# Designing a minibinder against an Enterococcus HTH merR-type domain-containing protein

The target is an HTH merR-type domain-containing protein from Enterococcus.

Target sequence: MYKISEVSKMIGFSVPTLRYYEELGISAPAKNKSGYREYSEADVEWLRFIHRLKHTGMDLESIKKYSQLRSQGDQTIEKRMKLLATQRNRLLTEKRKIEQHLTFLEEKQKTYKEMLADRDR

Starting binder sequence: SEEEEKEKMKIIARLYVDIIRDVAGDEIGMEYSMEFREDEDGDEVNYVEVKTSDGKEFSFSVDADTEVDNDEDFREVIRAALKQ

However plausible they look, all structures and binding effects here are computed predictions, not measurements.

Design 1. It would seem that K8->N + E40->D leaves predicted affinity for the target lower. The binder's K8, in helix 1, has no steady target contact, whereas its loop residue E40 forms salt bridges with target R19 and R37 and rests against target Y36. The variant cannot be placed reliably on the target. Asparagine may weaken the helix, or the shorter acid may fit these surroundings less well.

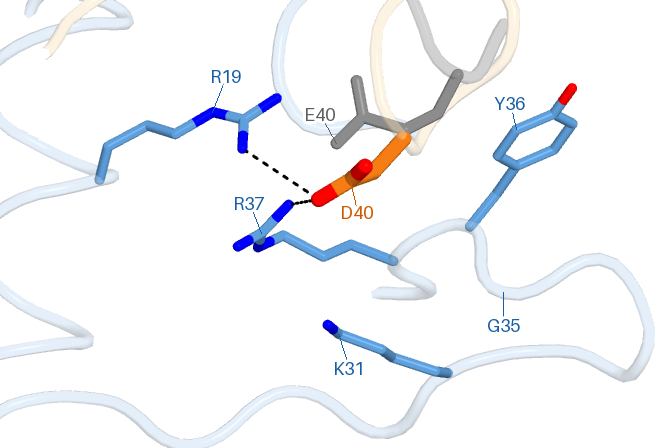
E40->D near target R19, Y36 and R37, with the old side chain gray, the new one orange and target residues blue. Dashes in these pictures mark polar contacts in a single prediction; the text goes by what most predictions agree on, which may be fewer bonds.

Design 2. With D71->S + V77->Y in place, predicted binding falls. In the working design, still the starting sequence, loop residue D71 hydrogen-bonds to target S14 and T17, and V77 in helix 2 nestles against target Y20, Y21 and L24. No dependable complex emerges for the variant. Serine may be a poorer partner for the two hydroxyls, and tyrosine may be too large for the valine's place.

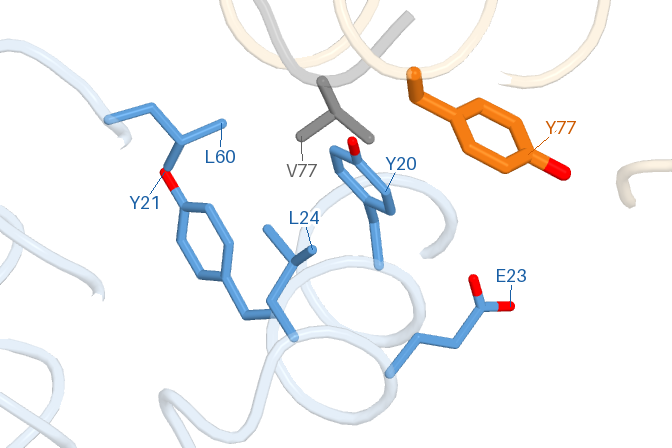
V77->Y beside target Y20, Y21, L24 and L60.

Design 3. Binding to the target under E40->K + D73->L is predicted to be impaired. Lysine puts a positive charge where E40 pairs with two target arginines. Leucine removes the charge with which D73, in helix 2, pairs with target K54. Either could be costly, but the variant's placement is too uncertain to tell.

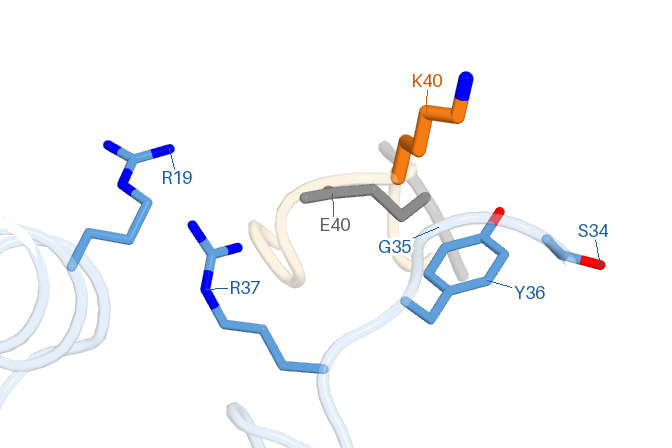
E40->K near target R19, Y36 and R37.

Design 4. Basically, S59->E + A80->Y pushes predicted binding upward. Binder position 59, in strand 3, keeps its backbone hydrogen bond to target Y20. In helix 2, A80 only grazes target L60, whereas tyrosine lies against target L24, L60, E61 and K64 and hydrogen-bonds to the last two, although binder V77 loses touch with target L24. The added burial probably explains the gain, but neither mutation is tested alone. Both enter the working design.

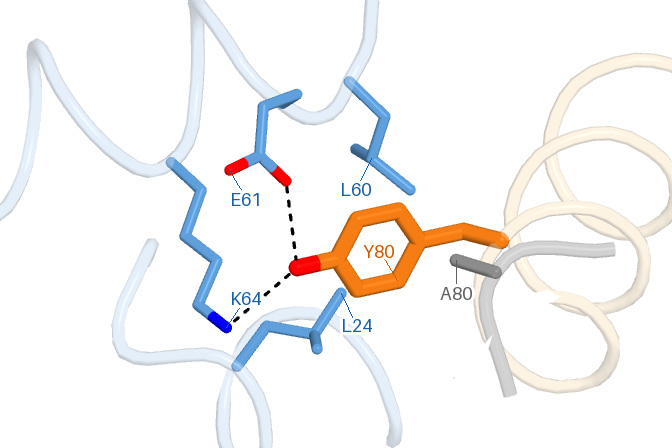
A80->Y among target L24, L60, E61 and K64.

Design 5. Change: Y16->S + E76->K. Expected effect on the binder's hold on the target: much looser. Y16, in helix 1, rests on target P16. E76, in helix 2, forms a salt bridge with target K54, touches target L60 and hydrogen-bonds to its backbone. The variant finds no convincing placement, perhaps because serine gives up the ring contact while lysine faces a like charge.

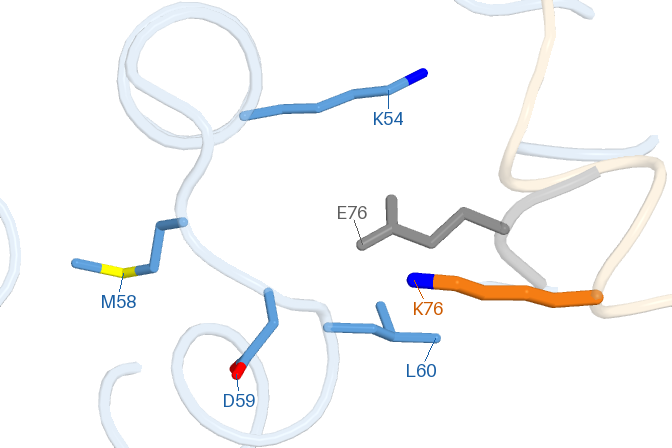
E76->K near target K54, D59 and L60.

Design 6. Once E76->I + V77->F is made, the modelled interaction with the target is severely undermined. Isoleucine cannot supply the salt bridge or hydrogen bond of binder E76, and phenylalanine may crowd the spot where V77 meets target Y20, Y21 and L60. Without a trustworthy structure of the new complex, both explanations remain inferences.

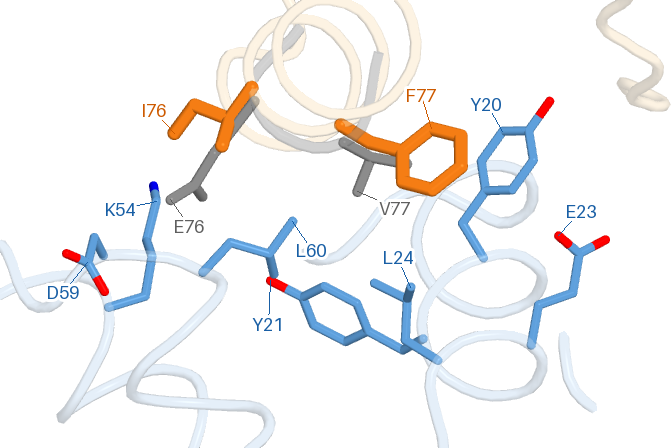
E76->I + V77->F with target Y20, Y21, K54 and L60.

Design 7. It would seem that E40->Y + D71->Q leaves predicted affinity far lower. In the working design, E40 leans on target Y36, and D71 hydrogen-bonds to target S14 and T17. The variant has no well-defined binding position. Its loops lose two acids, one near the target's arginines and one whose short reach may suit those hydroxyls.

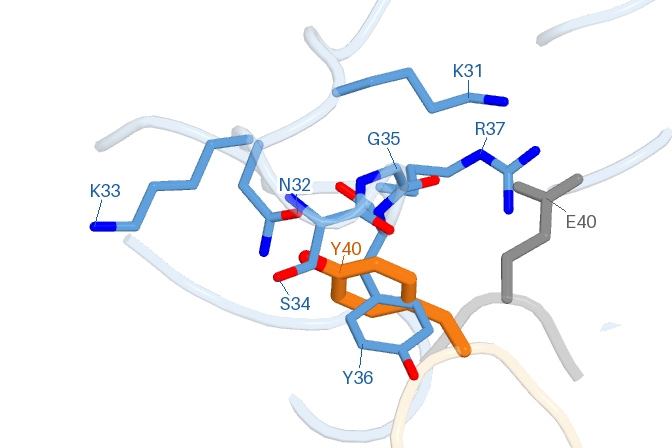
E40->Y near target K31, Y36 and R37, with the variant laid onto the earlier design's pose.

Design 8. With D43->E + D65->N in place, computed binding stays about level. Binder position 43, in strand 2, makes no lasting target contact with either acid. Loop residue D65 loses its salt bridge to target K9 on becoming asparagine, which suggests that this pairing contributes little. Neither mutation is carried forward.

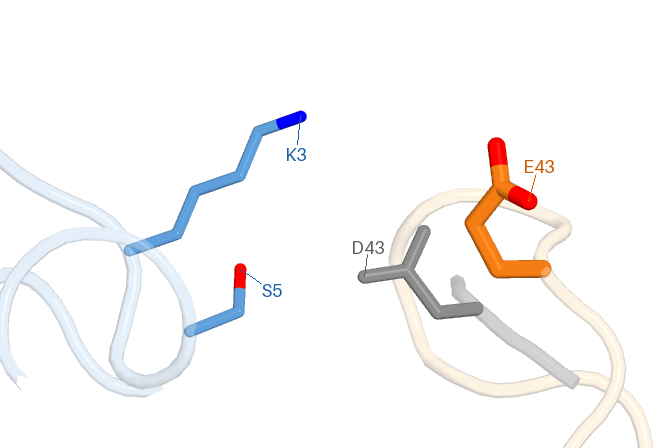
D43->E near target K3 and S5.

Design 9. Binding under S61->Y + D73->V is predicted to be greatly impaired. S61, in strand 3, just brushes target V15 and P16, and there may be no room for a ring. D73 sits against target F13 and pairs with target K54, a charge interaction that valine cannot make. The variant's contacts cannot be modelled with confidence.

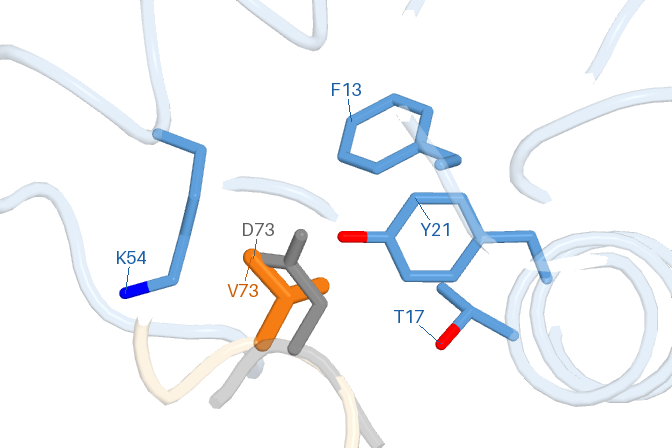
D73->V among target F13, T17, Y21 and K54.

Design 10. Basically, E40->D + A81->L pushes predicted binding sharply upward. D40 keeps the contact with target Y36 and adds a salt bridge to target R37. In helix 2, L81 reaches target Y20, where alanine has no steady contact. Because E40->D also appears in the poorer design 1, its value may depend on context, or leucine covering the aromatic ring may supply most of the gain. Both mutations join the working design.

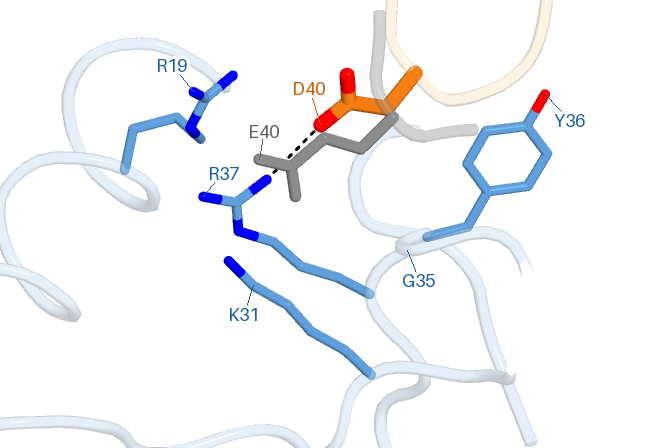
E40->D beside target R19, Y36 and R37.

Design 11. Change: Y16->L + V62->Y. Expected effect on the binder's hold: far looser. Y16 hydrogen-bonds to target S14 and rests on target P16, and leucine does neither. The new Y62, in strand 3, meets that proline more fully than valine does, but apparently cannot compensate. Elsewhere, binder D43 gains a salt bridge to target K3, while binder D40 loses its bridge to target R37 and binder D41 leaves target K3.

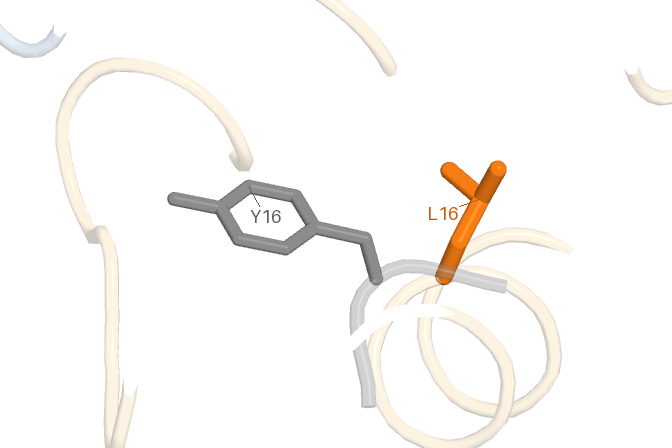
Y16->L, with the old binder laid onto the new pose and no target residue close enough to draw.

Design 12. Once F60->P + F74->L is made, the computed interaction is badly undermined. Both binder phenylalanines press on target P16, and F74, in helix 2, also meets target Y20 and makes a backbone hydrogen bond to target T17. No reliable complex is obtained. Proline probably distorts strand 3, and leucine offers less surface than the ring it replaces.

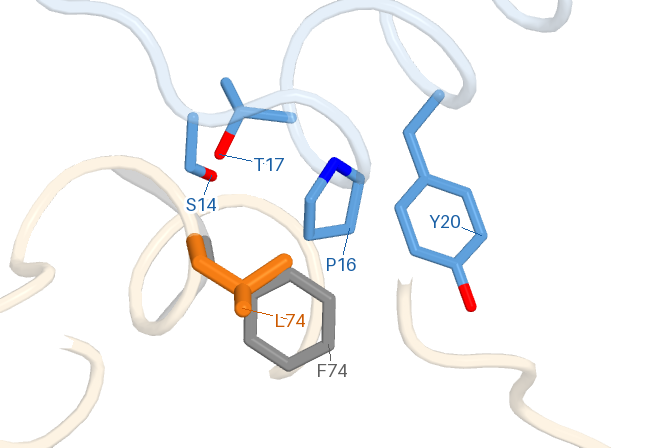
F74->L beside target S14, P16, T17 and Y20.

Design 13. It would seem that D41->M + D73->Y leaves predicted affinity much lower. Binder loop position 41 trades target K3 for packing and a backbone hydrogen bond with target Y36. Y73 still touches target F13 and K54 and adds hydrogen bonds to target H51 and H55. However, the salt bridges to target K54 and R37 disappear, as do binder D71's bond to target S14 and binder V77's contact with target L60. The new contacts appear to be worth less than the old.

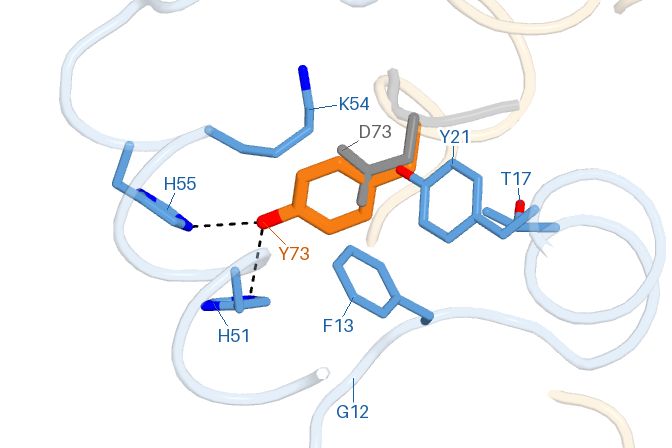
D73->Y among target F13, H51, K54 and H55.

Design 14. With Y16->T + D41->E in place, modelled binding falls. The longer E41 gains a salt bridge with target K3 and touches target Y36, but T16 loses the tyrosine's contacts with target S14 and P16. Together with designs 5 and 11, this suggests that position 16 needs the reach of its ring and hydroxyl.

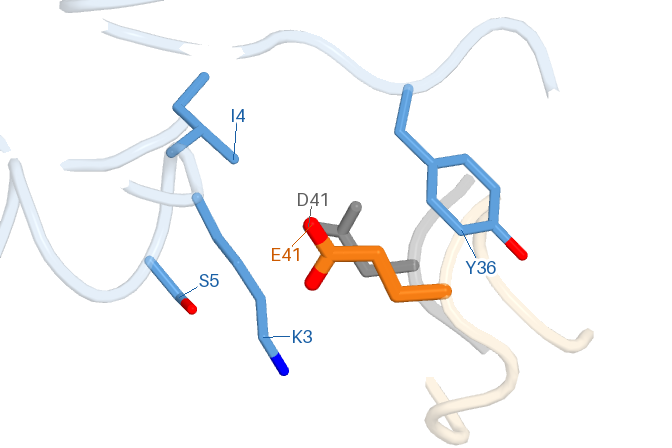
D41->E near target K3, S5 and Y36.

Design 15. Binding under E59->S + E76->D is predicted to be improved. The restored S59 keeps the backbone bond to target Y20. D76 retains the salt bridge to target K54 while letting go of target L60. Farther away, binder D39 and D41 gain salt bridges to target R19, and D41 leaves target K3 and bonds to the backbone of target R37. Binder F60 comes off target P16. A small shift that seats the acidic loop better could explain the gain, though neither mutation can be credited alone. Both pass into the working design.

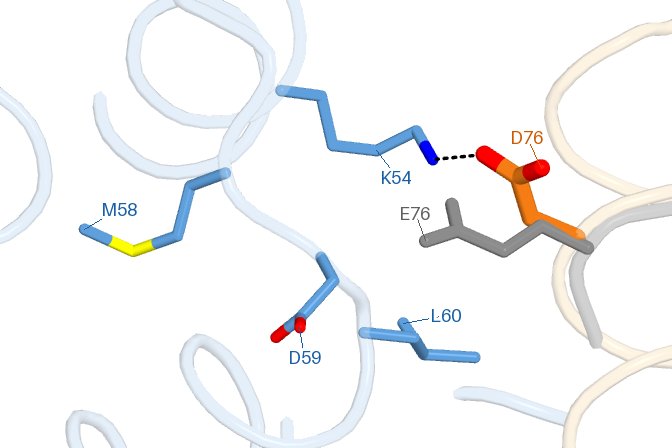
E76->D near target K54, D59 and L60.

Design 16. Basically, S59->I + S61->D pushes predicted binding steeply downward. I59 preserves the backbone bond to target Y20. D61 forms a salt bridge with target R19, but binder D39 and D41 lose theirs, so the new acid may draw the arginine away from the loop. Regained contacts with target K3, K9 and P16 apparently do not make up for this.

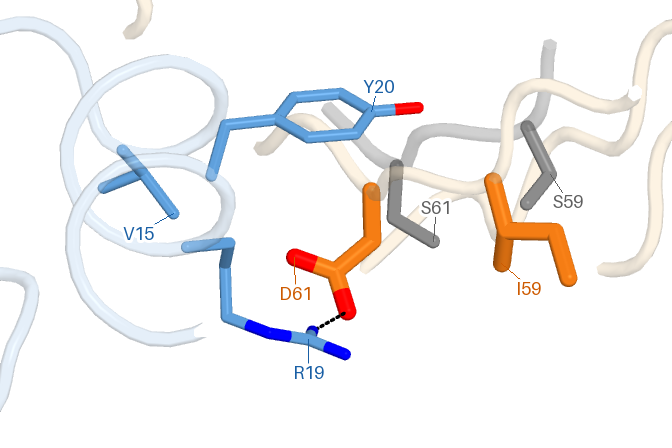
S59->I + S61->D with target V15, R19 and Y20.

Design 17. Change: D40->P + D73->E. Expected effect on the binder's hold: much looser. P40 touches target Y36 but forfeits the salt bridges to target R19 and R37. E73 stays against target F13 and K54 yet loses the salt bridge, suggesting that length matters here as well as charge. Contacts with target K3, K9 and P16 again return without rescuing the design.

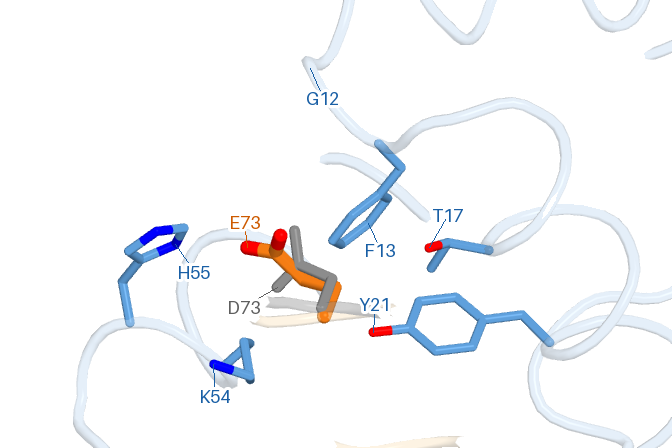
D73->E among target F13, T17, K54 and H55.

The best design overall is design 15, which has a confidently modelled interface and is predicted to bind far better than the start. It carries E40->D + E76->D + A80->Y + A81->L.

Final binder sequence: SEEEEKEKMKIIARLYVDIIRDVAGDEIGMEYSMEFREDDDGDEVNYVEVKTSDGKEFSFSVDADTEVDNDEDFRDVIRYLLKQ

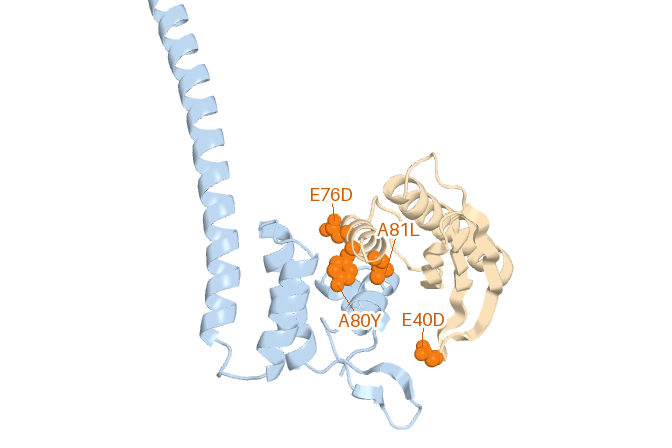
The final complex, with the target pale blue, the binder pale orange and side chains that differ from the start as orange spheres.

The predictions favor a binder whose helix 2 covers the target's nonpolar surface with side chains of matching size. These are the aromatic F74 on target P16 and Y20, the compact V77 against target Y20, Y21 and L60, the large Y80 spanning target L24, L60, E61 and K64, and the aliphatic L81 on target Y20. From helix 1, Y16 adds a ring for target P16 and a hydrogen bond for target S14, while S59 in strand 3 contributes through its backbone.

Around this patch, the predictions favor short acids: binder D39, D40 and D41 facing target R19 and R37, D71 at target S14, and D73 and D76 at target K54. Since all mutations come in pairs, individual preferences remain inferences. The results argue against lysine at binder positions 40 or 76, replacing Y16, D71 or D73, rings at 77, proline in strand 3, and a bulky or competing acidic side chain at 61. Extra contacts with target K3 or K9 appear to be a poor trade for the salt bridges to the target's arginines.